How does a small protein hold on to an exposed β-strand? Backbone groups along such an edge need hydrogen-bond partners, while the surrounding side chains mix oily surface with charge. That is the problem posed by this YigZ family protein from a Clostridiales bacterium.

Target sequence: MKTYRYVDGEFEVKIEIKRSIFIATVKGELNAGEAEDFVKSVRKKYPDATHNCYAYVGDELGNVTRFSDDGEPSGTAGQPILDVLRKQNIVKTAIVVTRYFGGIKLGAGGLVGAYSQTAADAVKAGKISQKVESALVEIRADYPTHATVEKYLRKSGVLIDDITYGNDVTSKVYVALDEKNAFIEGVNEASLGRANVVDTGVVCFKKLG

Starting binder, a 75-residue minibinder: QGYRLYVRELGEDGETVATFEFPDGSVIMMNLDDFDPADEEARRAALIEFLRRLLAEASAEDAEIIREALRAVER

Predicted structure:
């Protein structure tokens, strides 16, 4: 079953470590190009910051990543931020950690810890949502049969995309791709074979219920 | 030039990862489809595909550097 987890929205946290201020800004449901635009927007928000380090995962499969230390010592900022996303299996998400130097050096280990913790705090403050590779199924039924079908739909964890009321009732639903065949069997059983169920062949990522 | 471009196998699964290091120190990594990185022709084709995919989403600043790398690989 193909799924992905992402930060749903934009969130910001601020912490102080040894007089340095660290501000993590996280935003999800971004492809790589949108993540680049987000990084630029945060840098415009904090143009006087000592560093605006970042990392992102830019695709649903976690195959495309980018990070930057932005003038911090190599390996002390960007990679620690990226590791927060990787360890939590979060994709399509960017984190910028902005630092205002407070006059006290943290050392390499201290920097790794500060960037990691600030990035983790931003993810924790955020909302994690999941999308599932889903199939679009159409269900046509007369009005009495639809009443039974609707009860089944509401307990099946599907996304009801649309219900159209005409001479009969047509329901369009998204079901997890790996559960499609079992779902279709369940609708046929619940409706005593009276519902007309069509697998449309459409597949896409959906936030299911 | 100021960039670095390379392919290596990473992780316990032996995943093939293309890496582009920009002059500003930022690093893009992309997992590639299965190919034999010891096969010089397959490696070259994979790097070209990687660079073209980067270029499709690149900022104007990054695009110039990526095009230079693409020209070098295509020679």
């Amino acid at each position: 079953m193909k799924t992905y987890r992402y930060v749903d929205g934009e969130f910001e946290v601020k912490i102080e470590i040894k007089r340095s201020i660290f501000i993590a800004t996280v935003k999800g449901e971004l492809n790589a190009g949108e993540a680049e635009d987000f990084v630029k927007s945060v840098r415009k928000k904090y143009p006087d910051a000592t560093h605006n380090c970042y990392a992102y995962v830019g695709d649903e499969l976690g195959n495309v990543t980018r990070f930057s230390d932005d003038g911090e010592p190599s390996g002390t900022a960007g990679q620690p931020i990226l590791d927060v996303l990787r360890k939590q299996n979060i994709v399509k998400t960017a984190i910028v950690v902005t630092r205002y130097f407070g006059g006290i050096k943290l050392g390499a280990g201290g920097l790794v810890g500060a960037y990691s913790q600030t990035a983790a705090d931003a993810v924790k403050a955020g909302k994690i949502s999941q999308k599932v590779e889903s199939a679009l199924v159409e269900i046509r039924a007369d009005y009495p049969t639809h009443a039974t079908v609707e009860k089944y739909l509401r307990k099946s964890g599907v996304l009801i995309d649309d219900i159209t009321y005409g001479n009969d009732v047509t329901s369009k639903v998204y079901v997890a791709l790996d559960e499609k065949n079992a779902f279709i069997e369940g609708v046929n059983e619940a409706s005593l074979g009276r519902a007309n169920v069509v697998d449309t062949g459409v597949v896409c990522f959906k936030k299911l219920g | 030039q100021g960039y670095r471009l390379y392919v290596r196998e990473l992780g316990e699964d032996g995943e093939t990862v293309a890496t582009f290091e920009f002059p500003d120190g930022s690093v893009i990594m992309m997992n590639l489809d299965d190919f034999d990185p010891a096969d010089e022709e397959a490696r070259r084709a994979a790097l070209i595909e990687f660079l073209r995919r980067l270029l499709a989403e690149a900022s104007a600043e990054d695009a110039e550097i990526i095009r230079e790398a693409l020209r070098a690989v295509e020679r």

The structures here are computed, so every effect on binding is a prediction rather than a measurement.

Initially, the binder's third strand pairs backbones with the target: binder Val27, Met29 and Asn31 meet target Phe67, Thr65 and Asn63, respectively. Binder Phe22, Ser26, Ile28 and Asp62 gather around target Arg66. All mutations are in the binder, and each candidate is built from and compared with the current lead, at first the starting design.

Problem: What follows from p.Met29Ile in the third strand and p.Asp62Ser in the second helix?

Solution: The candidate ranks worse. Ile29 still meets target Thr65 and Phe67. Ser62 hydrogen-bonds to target Glu36 and Arg66, removing a like-charge encounter with the first but sacrificing the salt bridge to the second. That loss may outweigh new hydrogen bonds to target Gly33 and Glu36.

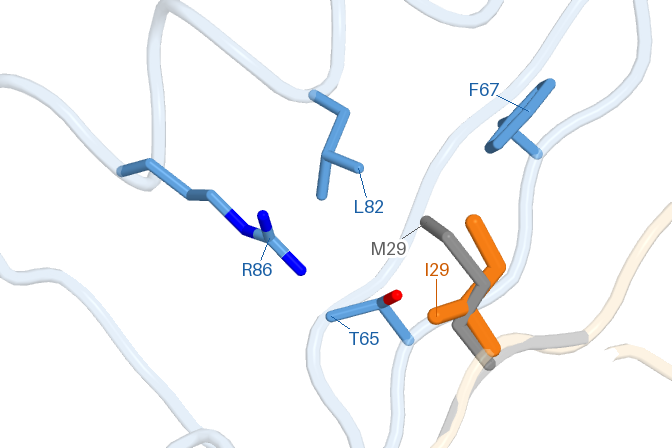
The site of p.Met29Ile, with the old side chain gray, the new orange, and target Thr65, Phe67, Leu82 and Arg86 blue. The close-ups each come from a single predicted structure, whose polar contacts are dashed; some don't hold up in repeat predictions, and the text doesn't count them.

Problem: What if p.Met29Ile comes with the loop mutation p.Ser59Glu?

Solution: It ranks far worse, with no reliable docking arrangement. Ser59 only grazes target Lys40, and a glutamate there might be repelled by nearby target Glu36, though the mutations are not separated.

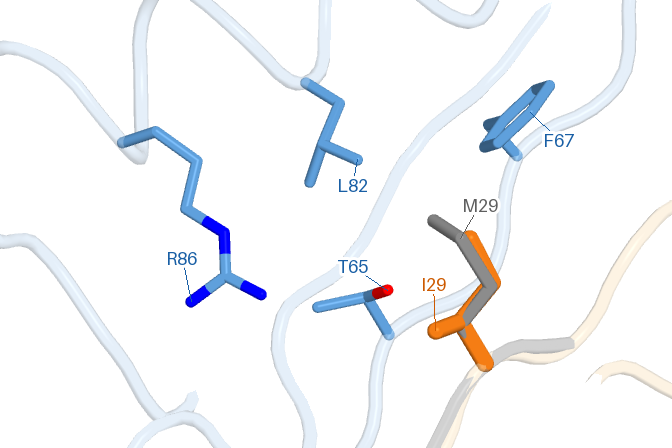
p.Met29Ile beside target Thr65, Phe67, Leu82 and Arg86.

Problem: How do p.Val27Ile and p.Met29Gln fare in the third strand?

Solution: The ranking is essentially unchanged, and the lead stays. Ile27 preserves valine's pairing and packing with target Phe67. Gln29 keeps its backbone bond but loses contact with that ring, and binder Ser26 stops leaning on target Ser68. Methionine's packing may be dispensable.

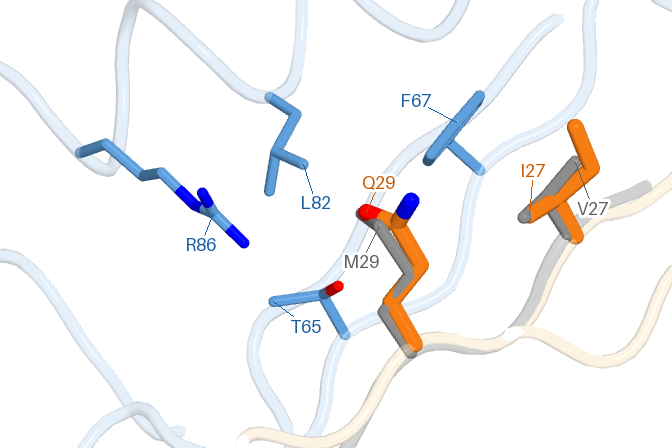
p.Met29Gln and p.Val27Ile with target Thr65, Phe67, Leu82 and Arg86.

Problem: What about p.Val27Phe and p.Met30Asn in the same strand?

Solution: This pair ranks far worse, and the binder cannot be placed with confidence. A ring at 27 may crowd target Phe67, while polar asparagine is a poor substitute for methionine against target Val64. Either could be responsible.

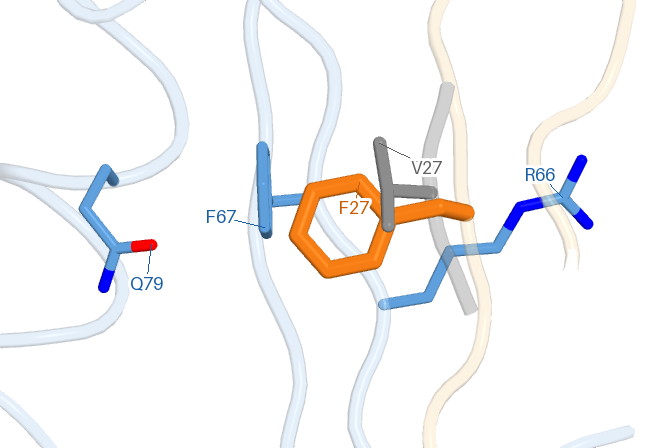
p.Val27Phe laid onto the lead's pose, near target Arg66, Phe67 and Gln79.

Problem: What comes of p.Ile28Met in the third strand and p.Glu57Leu in the first helix?

Solution: The candidate ranks better and becomes the current lead. Met28 rests on target Arg66 as isoleucine does, perhaps fitting more flexibly. Leu57 covers target Ala32, which glutamate only brushes. Both suit nonpolar contact, and neither can claim the gain alone.

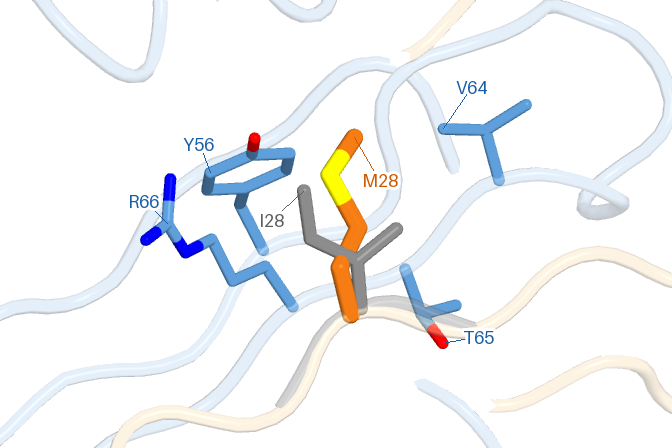
p.Ile28Met among target Tyr56, Val64, Thr65 and Arg66.

Problem: How does the lead respond to p.Asn31Lys in the third strand and p.Leu54Ile in the first helix?

Solution: It ranks better, and both mutations carry forward. Lys31 retains backbone pairing and packing with target Asn63, but loses a hydrogen bond and approaches the similarly charged target Arg86. Neither residue at 54 has lasting target contact. These contacts do not explain the gain.

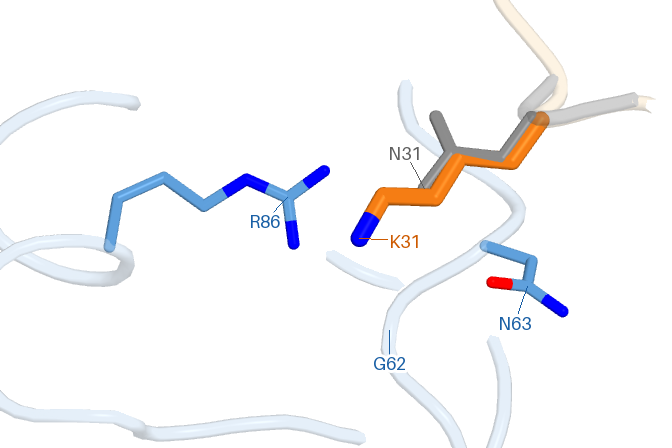
p.Asn31Lys near target Gly62, Asn63 and Arg86.

Problem: What happens with p.Phe22Tyr in the second strand and p.Met28Phe in the third?

Solution: The pair ranks worse. Both positions still lie against target Arg66, and Phe28 also reaches target Val64. The added hydroxyl or the rigid ring may fit less comfortably, but no lost contact accounts for the result.

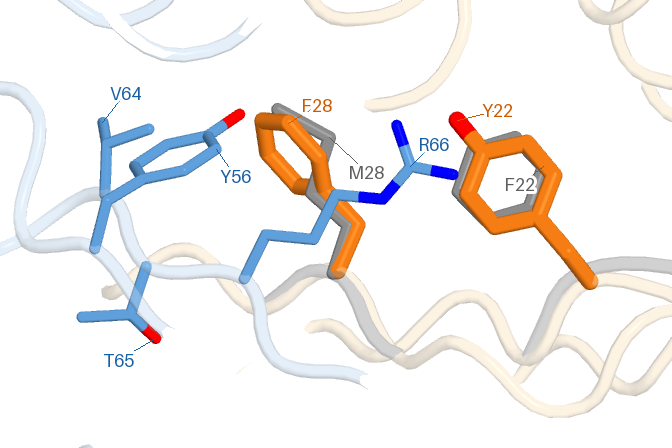
p.Met28Phe and p.Phe22Tyr with target Tyr56, Val64, Thr65 and Arg66.

Problem: Where do p.Lys31Glu and the second-helix mutation p.Glu61His leave us?

Solution: With a candidate that ranks worse. Glu31 holds on to target Asn63 and removes the like-charge pairing with target Arg86. His61 gives up glutamate's faint contact with target Lys40, possibly forfeiting some attraction. Relieving an apparent repulsion does not guarantee improvement.

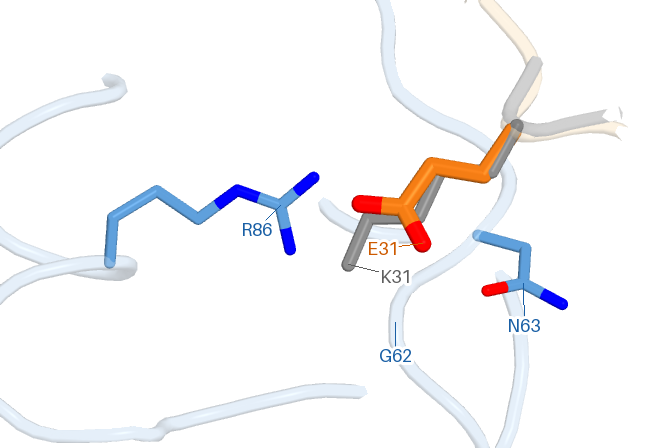
p.Lys31Glu beside target Gly62, Asn63 and Arg86.

Problem: What do p.Lys31Tyr and p.Asp62Arg do together?

Solution: They rank worse, and the binder docks differently. Tyr31 leaves target Asn63 for target Glu133 and Val203, hydrogen-bonding to the former. Arg62 has no persistent partner. Replacing the acid that bridges to target Arg66 with a positive charge plausibly disfavors the original arrangement.

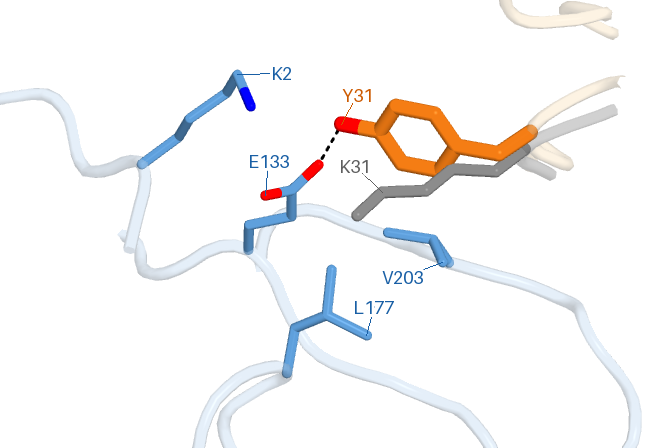
p.Lys31Tyr, with the old binder laid onto the new pose, near target Lys2, Glu133, Leu177 and Val203.

Problem: What is the effect of p.Met29Phe with p.Glu61Pro?

Solution: The candidate ranks worse. Phe29 extends methionine's packing from target Phe67 to Thr65 and Leu82, and binder Met30 gains contact with target Asn63. Pro61 loses the light touch on target Lys40 and may disturb its helix, so the extra packing cannot be judged alone.

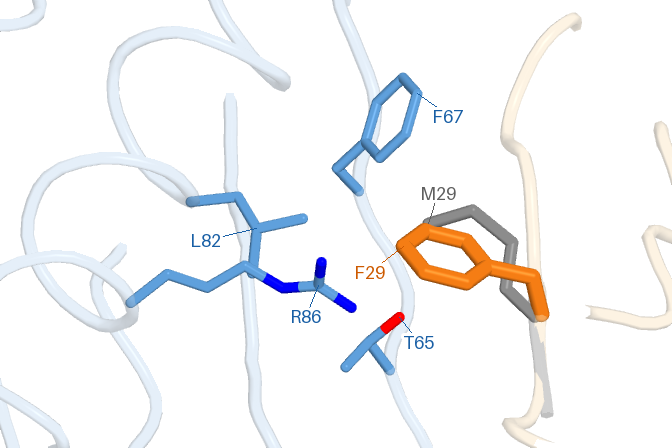
p.Met29Phe among target Thr65, Phe67, Leu82 and Arg86.

Problem: How does the third strand take p.Ser26Thr and p.Met30Phe?

Solution: It ranks far worse, and no dependable complex emerges. In the lead, Ser26 hydrogen-bonds to target Arg66 and nestles against Ser68, while Met30 covers target Val64. Branching at one site or a ring at the other may obstruct strand pairing.

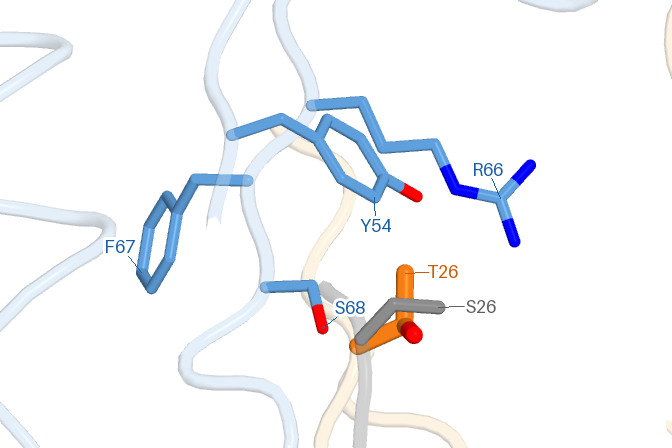
p.Ser26Thr with target Tyr54, Arg66, Phe67 and Ser68.

Problem: What about the neighboring mutations p.Met29Thr and p.Met30Val?

Solution: Together they rank worse. Thr29 keeps the backbone bond to target Thr65 but no longer reaches target Phe67, a loss already tolerated with glutamine. Val30 still touches target Val64, though its shorter side chain may cover it less well.

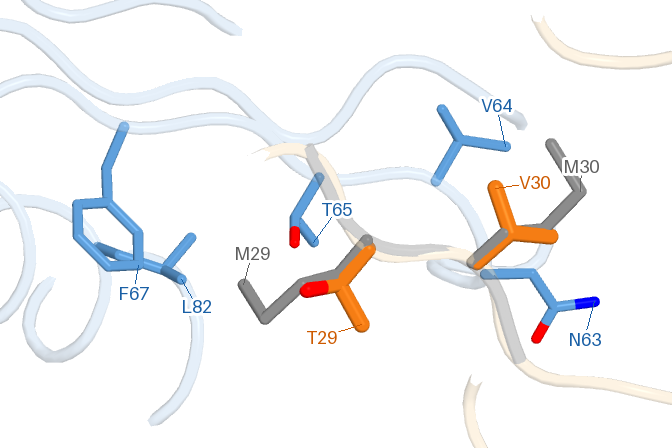
p.Met29Thr and p.Met30Val beside target Asn63, Val64, Thr65, Phe67 and Leu82.

Problem: What results from p.Phe22Ile with p.Val27Ile?

Solution: The candidate ranks far worse. Ile27 maintains its contacts with target Phe67, but Ile22 scarcely reaches target Arg66. New contacts to that arginine, including a salt bridge from binder Asp24, do not compensate. Since Ile27 was tolerated earlier, suspicion falls on losing the aromatic face, a natural partner for arginine.

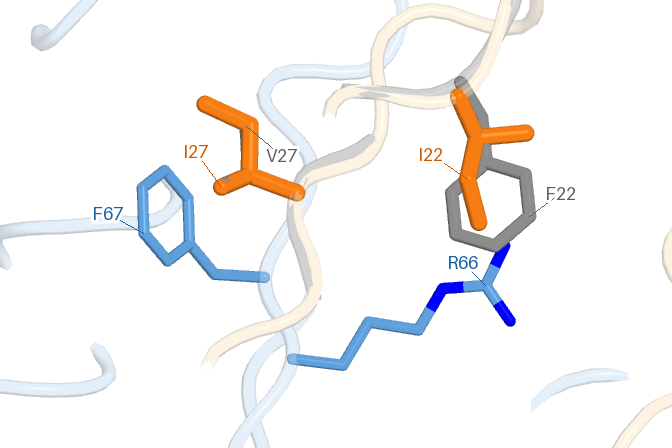
p.Val27Ile and p.Phe22Ile next to target Arg66 and Phe67.

Problem: How does p.Met29Ile fare alongside p.Lys31Gln?

Solution: This combination ranks worse. Both backbone bonds survive, but position 29 loses its packing on target Phe67 and position 31 its packing on target Asn63. The looser fit may cost more than escaping target Arg86's charge returns.

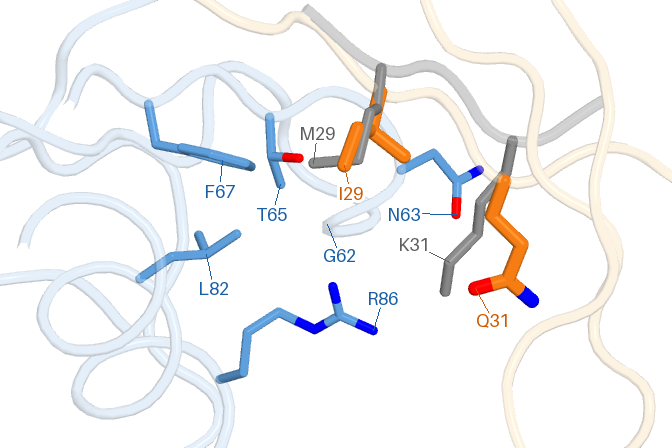
p.Met29Ile and p.Lys31Gln with target Gly62, Asn63, Thr65, Phe67, Leu82 and Arg86.

Problem: What happens with p.Ser26Asn and p.Lys31Arg?

Solution: They rank far worse, leaving the binder's position unresolved. Asparagine may be too large for serine's place by target Arg66 and Ser68, and arginine brings a bulkier positive group toward target Arg86. Their effects cannot be disentangled.

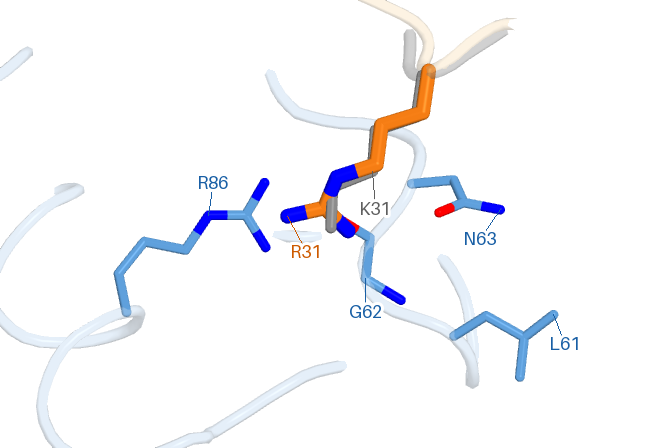
p.Lys31Arg laid onto the lead's pose, near target Leu61, Gly62, Asn63 and Arg86.

Problem: What follows from p.Met29Asn and p.Leu57Glu?

Solution: The candidate ranks better and takes over as the current lead. Asn29 pairs with target Thr65 without methionine's packing on target Phe67. The restored Glu57 trades leucine's nonpolar contact for hydrogen bonds to target Asn31 and the backbone of target Ala32, and also rests against that asparagine. These polar contacts may contribute, though neither mutation is tested alone.

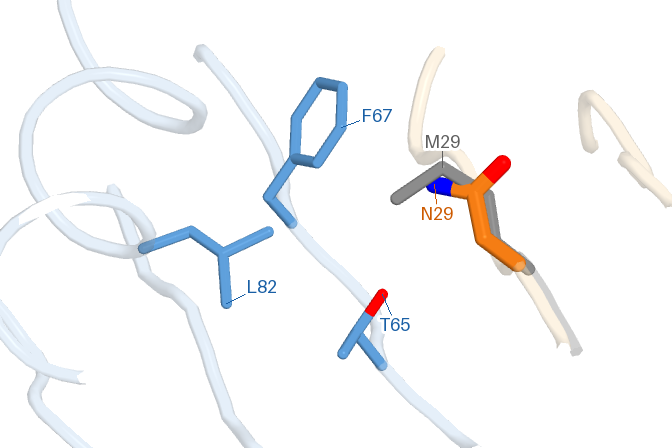
p.Met29Asn beside target Thr65, Phe67 and Leu82.

Problem: What comes of p.Asn29Leu with p.Ser59Arg?

Solution: The pair ranks worse. Leu29 restores packing on target Phe67, and binder Arg53 reaches target Val64. Arg59 forms salt bridges with target Glu36 and Asp37 but presses against the positive target Lys40, which serine only skims. That repulsion, or the cost of immobilizing a long side chain, may offset the additions.

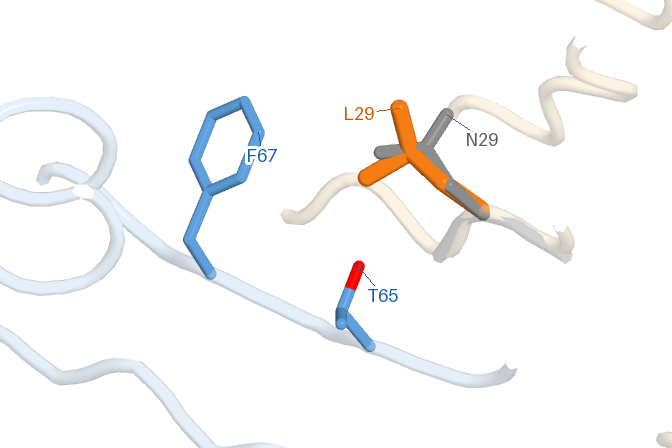
p.Asn29Leu with target Thr65 and Phe67.

The best design overall is therefore the lead carrying p.Ile28Met, p.Met29Asn, p.Asn31Lys and p.Leu54Ile, with glutamate back at 57. It ranks far better than the start, and its predicted interface is confident.

Final binder: QGYRLYVRELGEDGETVATFEFPDGSVMNMKLDDFDPADEEARRAALIEFLRRILAEASAEDAEIIREALRAVER

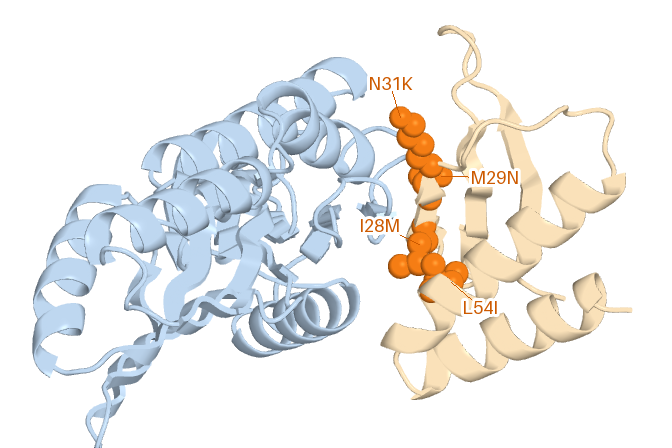
The whole final complex, with the target pale blue, the binder pale orange, and side chains that differ from the start as orange spheres.

What does this target want? The predictions favor a binder strand whose positions 27, 29 and 31 pair with target Phe67, Thr65 and Asn63. They favor valine or possibly isoleucine at 27, polar asparagine at 29, lysine at 31, and flexible methionine at 30 over target Val64. Around target Arg66, they favor aromatic Phe22, small Ser26, acidic Asp62 and Met28, which also reaches target Tyr56. At the margins, binder Glu57 hydrogen-bonds to target Asn31 and Ala32, and binder Arg53 forms a salt bridge with target Asp59.

The predictions discourage losing the ring at 22, enlarging 26, placing rings at 27, 28 or 30, putting long charged residues at 59, and removing the acid at 62. Because mutations come in pairs, these preferences remain inferences, and additional contacts alone are no assurance of better predicted binding.